# Fitting a nanobody to a KTSC domain

The target is a KTSC domain-containing protein from Alkalihalobacterium, and the sequence used may be just one domain of it.

Target: MTLSYTTIDTENIESIAYDKTTKKFHVRFKTGEIFVYYAVTEQSYVSFMASNEKENYYLKMIKGKYEERKVS

Starting nanobody: QVQLQESGGGLVQAGGSLRLSCTYSGQISSILLLGWFRQAPGKERETVATIFTSNGATQYADAVKGRFTISRDNAKDTVYLEMNSLKPEDTAVYYCASFSSSELENGSFNWGQGTQVTVSS

Co-folded model of the target and the binder:
């Protein structure tokens, strides 16, 4: 199963991917850095995708709310 | 794949009301979220209101809170947007959309064709 990134156009975030099987939310920044967030519910992912201010949603609802690991 | 068809757009005076309807079909069981989005000339498309299919939870953009209501009729496979106290700023093409996912891929939006709402001052 290949993880597929979706491009989003925010100030700092280049693209994201969500793996519903492992509940991992991947965030690729325009710097090239990739962070993985663990145990992210599908509902949180869907809310992110539907939000008007995706970077703001990330900062308020994802960052600091889930276990995080920098993988690149 | 999900198909969506909007209806109910038109011209309305400021302070007026309008109800949009959207009938969806196809792979309905895969839908996680239904919503209304809008795009005004020269602006990016924005979320207006959404509803989760799992628990019926709703979310609204700040600009429409208290004035717009999203609702869903599961028997008719239809999602509605009731728009009250309309303002010229609400003028836009309104799109119905669904967000679906599969076990193999990230989810994606499916979009209707859009319906024009024009609010005159």

Numbering runs sequentially along each chain, not by an antibody scheme. All structures here are predicted, and every verdict on binding is calculated from them rather than measured.

The site centers on the target's helical stretch from E42 to A50, with a strand and loops alongside. The nanobody starts with L32, L33, F52, F99 and F109 against that helix, while its framework T47 hydrogen-bonds to target A50 and N52. Each design is built on the best so far, the incumbent, and compared with it.

## L32→H and F99→Y

What do more polar side chains do in CDR1 and CDR3? The calculation disfavors them. Binder L32 lies against target E42 and V46, whereas histidine only grazes E42. Y99 hydrogen-bonds to E42 but gives up target M49, and binder F109 loses target A50. The new bond may not repay the lost nonpolar contact.

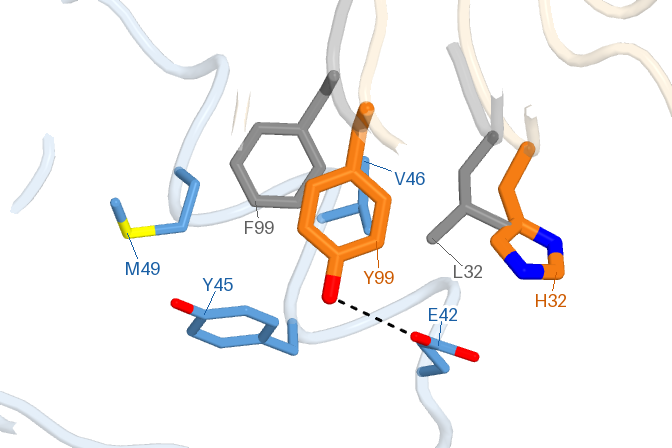
L32→H and F99→Y, with old side chains in gray, new ones in orange and target E42, Y45, V46 and M49 in blue. Throughout, dashed lines are the polar contacts of just the one model drawn; the discussion ignores those that don't recur across predictions.

## T50→V, Q59→G and F109→I

How do two CDR2 substitutions fare with one in CDR3? This design is expected to be a far weaker binder, and it has no reliable placement. Binder T50 and Q59 only skim the helix, but F109 covers target M49 and A50. Losing that broad ring is a plausible cause, though glycine could also loosen CDR2.

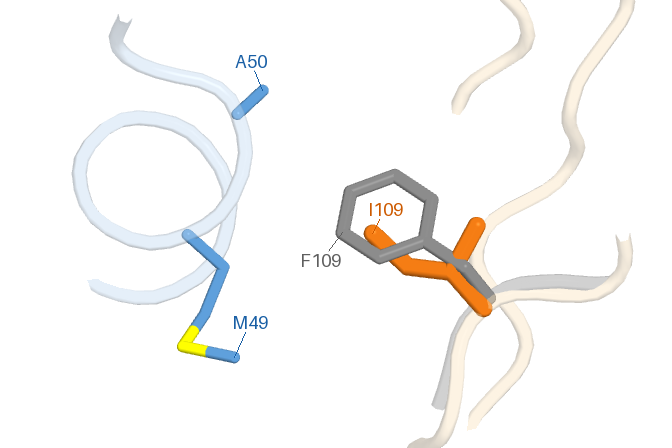
F109→I, overlaid on the earlier pose beside target M49 and A50.

## F52→V and F109→W

Can one aromatic shrink while another grows? The exchange is predicted to destabilize the complex. Binder F52 normally rests on target Q43, V46 and S47, and F109 on M49 and A50. Valine has less reach and tryptophan needs more room, but with the pose uncertain, neither can be singled out.

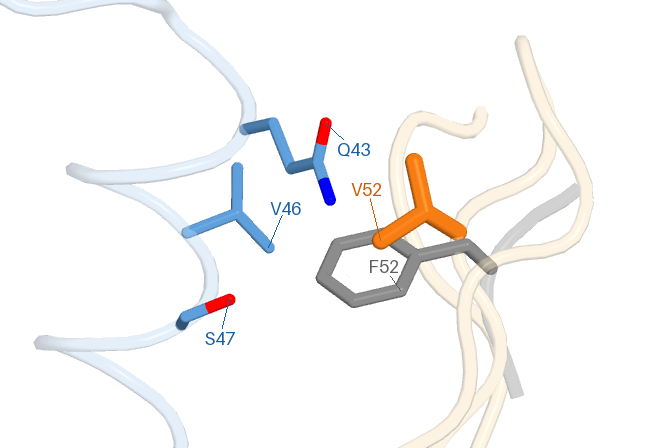
F52→V beside target Q43, V46 and S47.

## F52→N, N55→L and F99→V

What if two rings go while CDR2 gains a leucine? Weaker binding is expected. The binder's new N52 merely brushes target Q43, L55 finds no lasting partner, and V99 keeps V46 but loses Y45 and M49. The pose shifts and binder L104 meets the helix, apparently without making up for the rings.

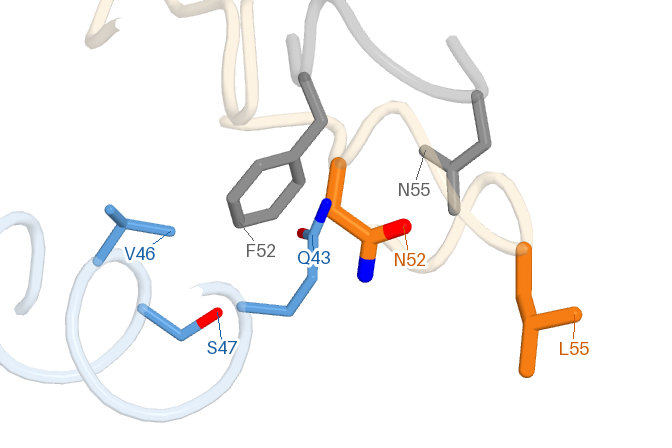
F52→N and N55→L near target Q43, V46 and S47.

## L32→P and E103→L

What comes of proline in CDR1 and leucine in CDR3? The calculation sees little difference, so the incumbent stays. Binder P32 preserves leucine's contacts with target E42 and V46, and position 103 remains peripheral, near K20 and T21. Binder N106 adds hydrogen bonds to target T6 and Y45, with no evident net benefit.

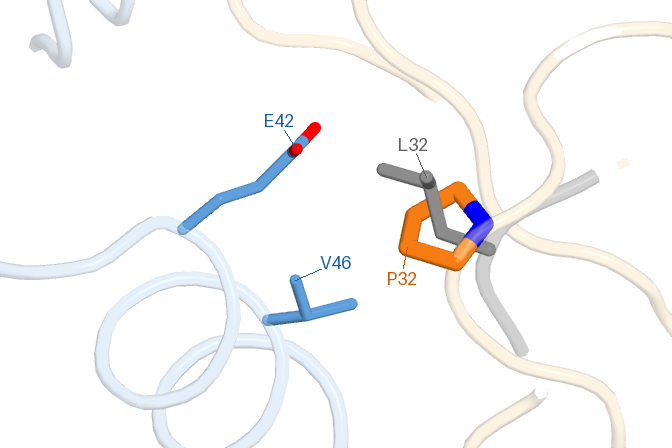
L32→P beside target E42 and V46.

## L104→I and N106→T

How does CDR3 respond to two β-branched residues? They are predicted to stabilize the complex, and this design becomes the incumbent.

Binder L104 had no consistent partner. I104 nestles among target Y18, K20, E42 and Y45, and its backbone hydrogen-bonds to Y45. Aromatic rings and the carbon stems of charged residues can make a good seat for an aliphatic group.

Binder T106 trades asparagine's bonds to the backbone of target S4 and Y18 for one from its own backbone to T6. Binder S101 gains a backbone bond to target K20, while L32 eases off the helix. The loop seems to settle differently, and either substitution could be responsible.

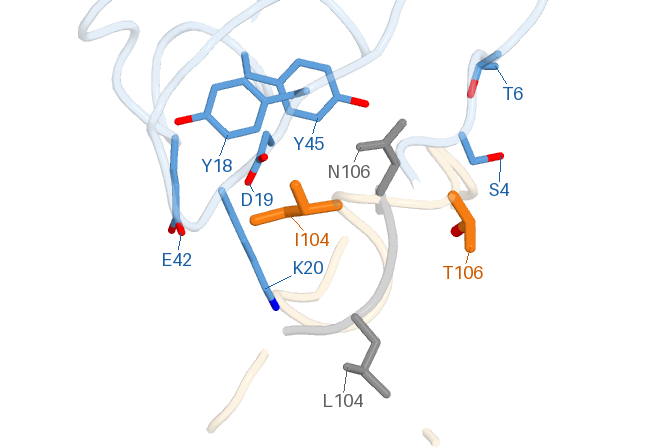
L104→I and N106→T among target S4, T6, Y18, K20, E42 and Y45.

## L33→M and F52→D

Do methionine in CDR1 and aspartate in CDR2 suit the site? The calculation strongly disfavors them and yields no trustworthy pose. Binder L33 and F52 both cover target V46. Putting a carboxylate against that nonpolar surface is probably costly, though methionine may contribute too.

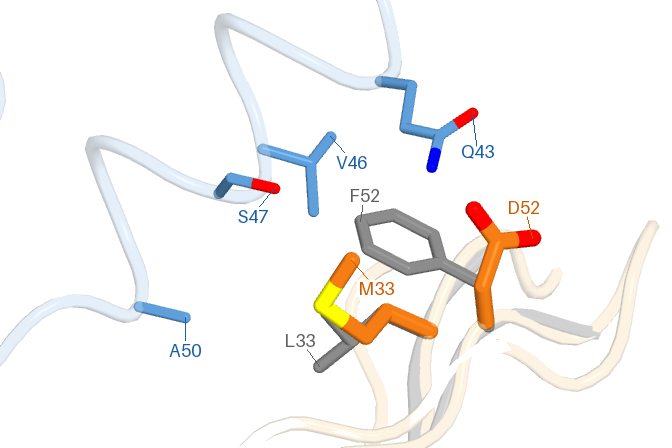
L33→M and F52→D, overlaid on the earlier pose near target Q43, V46, S47 and A50.

## S101→I and E105→T

Would further β-branching suit CDR3? This design is expected to bind more weakly. Binder I101 replaces serine's backbone bond to target K20 with packing against Y18, K20 and Y45, while position 105 stays marginal. The pose moves, and binder I104 loses target Y18, K20 and E42. The isoleucines may be competing for one patch.

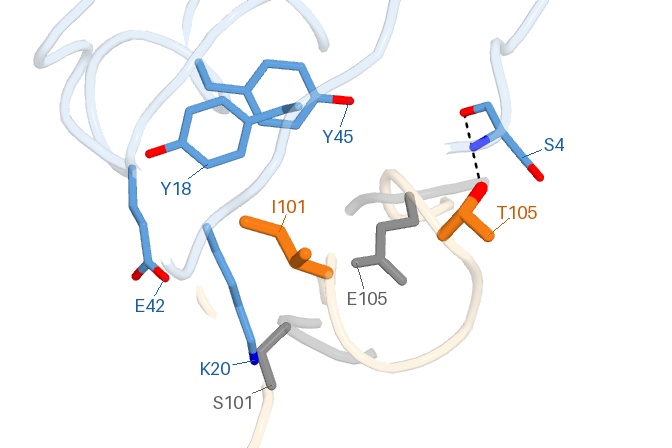
S101→I and E105→T near target Y18, K20 and Y45, with the old binder overlaid on the new pose.

## L32→R, F52→W and T106→W

Is there room for a larger residue in every CDR? The combination is predicted to destabilize the complex severely, leaving its geometry unclear. It alters binder L32 at the helix's edge, F52 on its face and T106, whose backbone bonds to target T6. Crowding is plausible, but its source is unresolved.

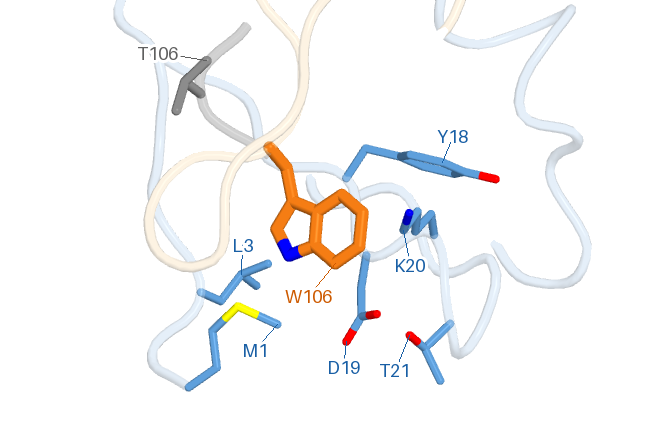
T106→W near target M1, L3, Y18 and K20.

## N55→Y and E105→I

What happens when two polar residues turn more hydrophobic? The pair is disfavored by the calculation. Binder Y55 only grazes target Q43, as asparagine did. I105 keeps a faint contact with target S4 but loses glutamate's with Y18 and K20. Such small differences do not clearly explain the result.

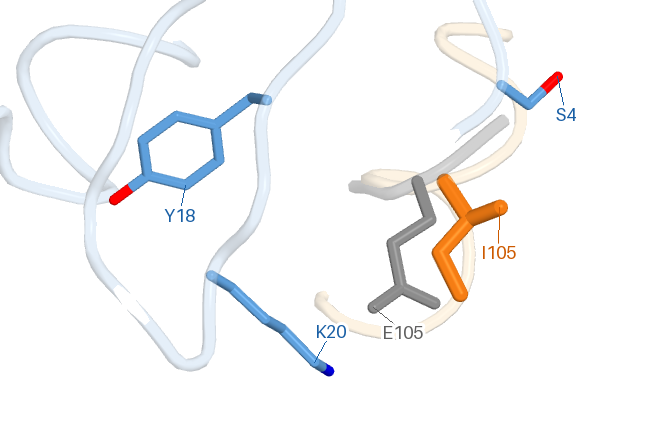
E105→I near target S4, Y18 and K20.

## L32→Y and S102→R

How do tyrosine in CDR1 and arginine in CDR3 fare? Much weaker binding is expected, and no dependable pose emerges. Binder L32 sits lightly by target E42 and V46, and S102 by K20. Tyrosine might crowd the helix, or arginine might repel that lysine.

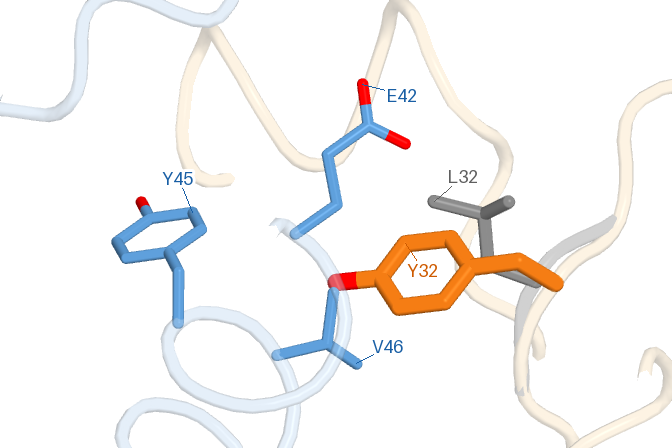
L32→Y, overlaid on the earlier pose beside target E42, Y45 and V46.

## N55→Q, F99→V and T106→G

What if CDR3 is trimmed while a CDR2 amide lengthens? These substitutions are predicted to destabilize the complex. Binder Q55 drifts from target Q43, V99 holds V46 but not Y45, and G106 loses the bond to T6. Binder I104 also loses its bond to target Y45. A new hydrogen bond from binder S54 to target Q43 seems too little to offset a looser CDR3.

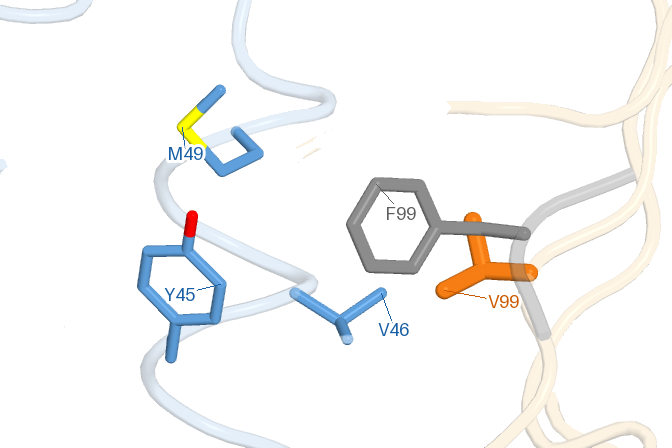
F99→V beside target Y45, V46 and M49.

## T50→M and E105→L

Are methionine in CDR2 and leucine in CDR3 a good match? The calculation heavily disfavors them and cannot place the binder with confidence. Binder T50 only skims target A50, and E105 lies loosely near S4, Y18 and K20. Those light contacts leave the large drop unexplained.

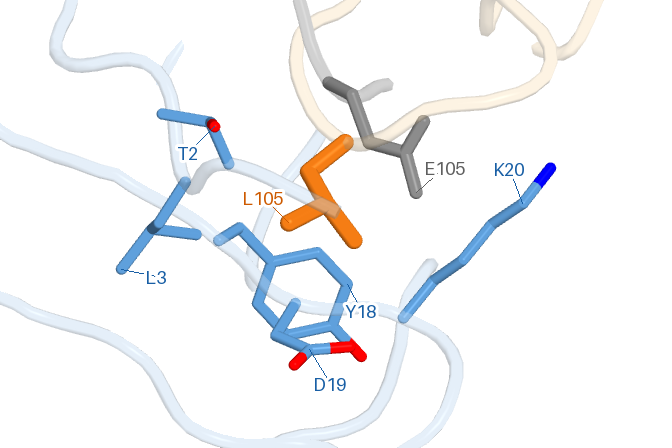
E105→L near target L3, Y18, D19 and K20.

## S101→R and I104→L

What does arginine do in CDR3 alongside a return to leucine? This design is expected to be a stronger binder and takes over as incumbent.

Binder R101 exchanges serine's backbone bond to target K20 for a salt bridge with E42. L104 keeps isoleucine's contacts with target Y18, K20, E42 and Y45, including the backbone bond, so that seat accepts either isomer. The charge pair is the likelier source of the gain, although arginine is not tested alone.

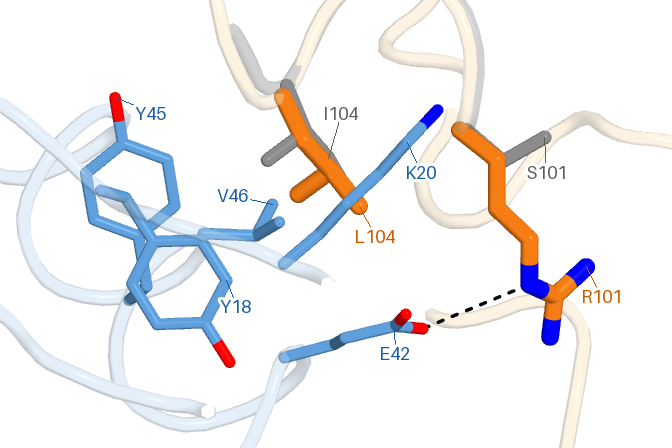
S101→R and I104→L among target Y18, K20, E42, Y45 and V46.

## N55→D and S108→Q

What follows from aspartate in CDR2 and glutamine in CDR3? The pair is predicted to destabilize the complex greatly, with no convincing pose. Binder N55 only brushes target Q43 and S108 has no regular partner, so the contacts offer no explanation.

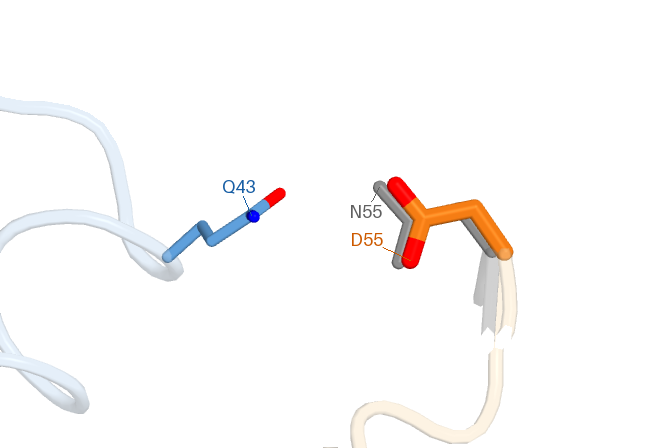
N55→D, overlaid on the earlier pose near target Q43.

## R101→K, L104→Y and F109→I

Can CDR3 take lysine, tyrosine and isoleucine together? A far weaker binder is expected, and its placement is uncertain. Lysine may not reproduce binder R101's bridge to target E42, tyrosine may overfill L104's seat by Y18 and Y45, and isoleucine may cover M49 and A50 less well than F109. Any of these could matter.

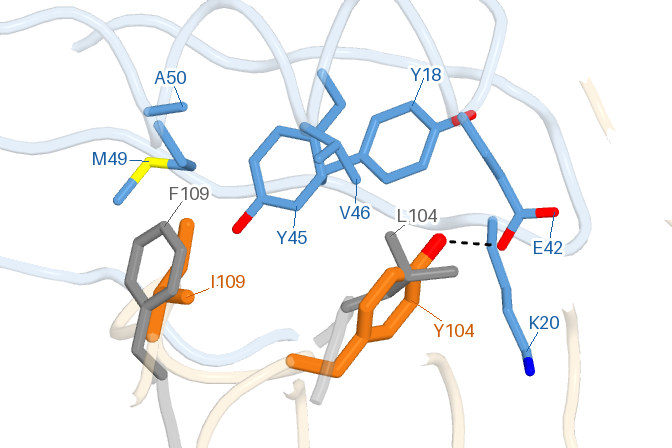
L104→Y and F109→I near target Y18, K20, Y45, M49 and A50.

## F52→H and E105→Q

What about a polar ring in CDR2 and an amide in CDR3? The calculation disfavors this design by a wide margin. Binder H52 hydrogen-bonds to target E42 but abandons phenylalanine's packing on Q43, V46 and S47. Q105 makes a backbone bond to target T6 in place of glutamate's contacts with M1 and K20. Again, new hydrogen bonds appear to be poor payment for lost packing.

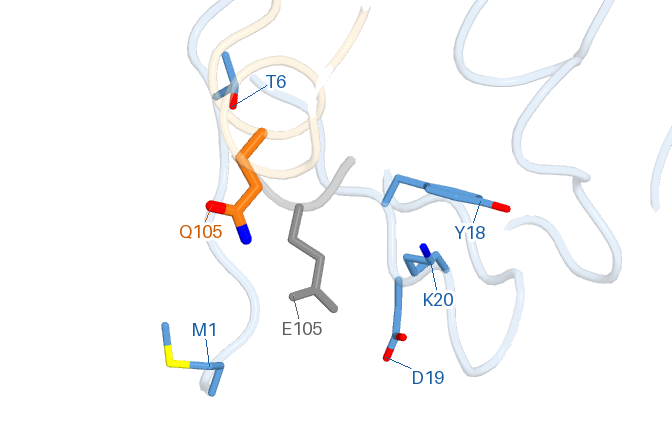
E105→Q near target M1, T6, Y18 and K20.

## N55→D, E103→N and S108→Q

Does an earlier pair behave differently with E103→N added? It does: the calculation favors this design, making it the incumbent. Binder D55 just grazes target Q43, Q108 brushes T6, and position 103 has no stable contact before or after.

E103→N is all that separates this design from the heavily disfavored N55→D and S108→Q pair, so it matters in this background. It may offset aspartate's added negative charge or alter the loop's shape, but the contacts do not reveal the cause.

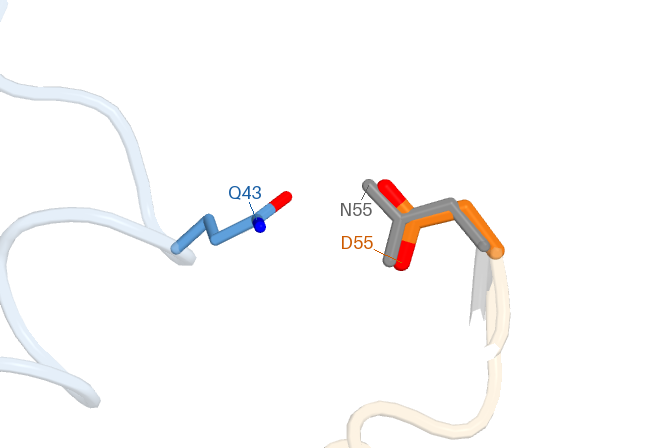
N55→D near target Q43.

## What the target wants

That last design is the best overall. It carries N55→D, S101→R, E103→N, N106→T and S108→Q, with leucine restored at 104. It is predicted to bind far more strongly than the start, through a confidently modelled interface.

Final nanobody: QVQLQESGGGLVQAGGSLRLSCTYSGQISSILLLGWFRQAPGKERETVATIFTSDGATQYADAVKGRFTISRDNAKDTVYLEMNSLKPEDTAVYYCASFSRSNLETGQFNWGQGTQVTVSS

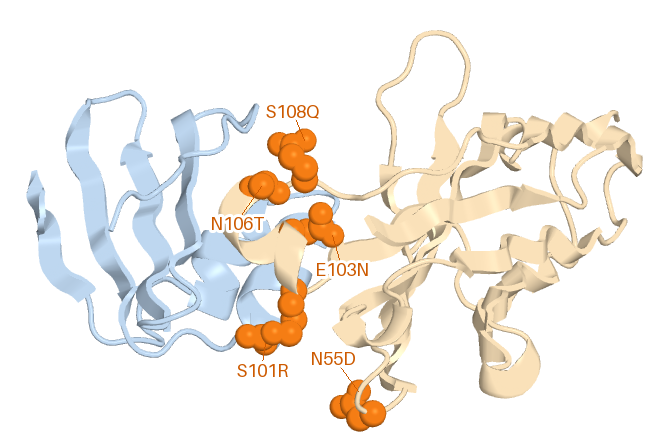
The final complex, with the target in pale blue, the binder in pale orange and side chains that differ from the start as orange spheres.

The predictions favor a nonpolar cover for the target helix: binder L33 on V46, F52 on Q43 and V46, F99 on Y45, V46 and M49, and F109 on M49 and A50. Every design replacing one of these phenylalanines is disfavored, though always with other substitutions present.

In CDR3, they favor leucine or isoleucine at 104, seated among target Y18, K20, E42 and Y45, with arginine at 101 to pair with E42. Hydrogen bonds secure the edges, from binder T106's backbone to target T6 and from framework T47 to target A50 and N52. Binder E44 lies near target D9, a possible repulsion that remains untested.

The calculations argue against trading helix packing for polar contacts, adding bulk at binder position 32, or placing a second hydrophobe at 101 to compete with 104. They also favor keeping binder E105 beside target K20, since no design replacing it improves. Peripheral substitutions are best judged in combination, as the same pair can be favored or disfavored depending on a residue with no steady contact to the target.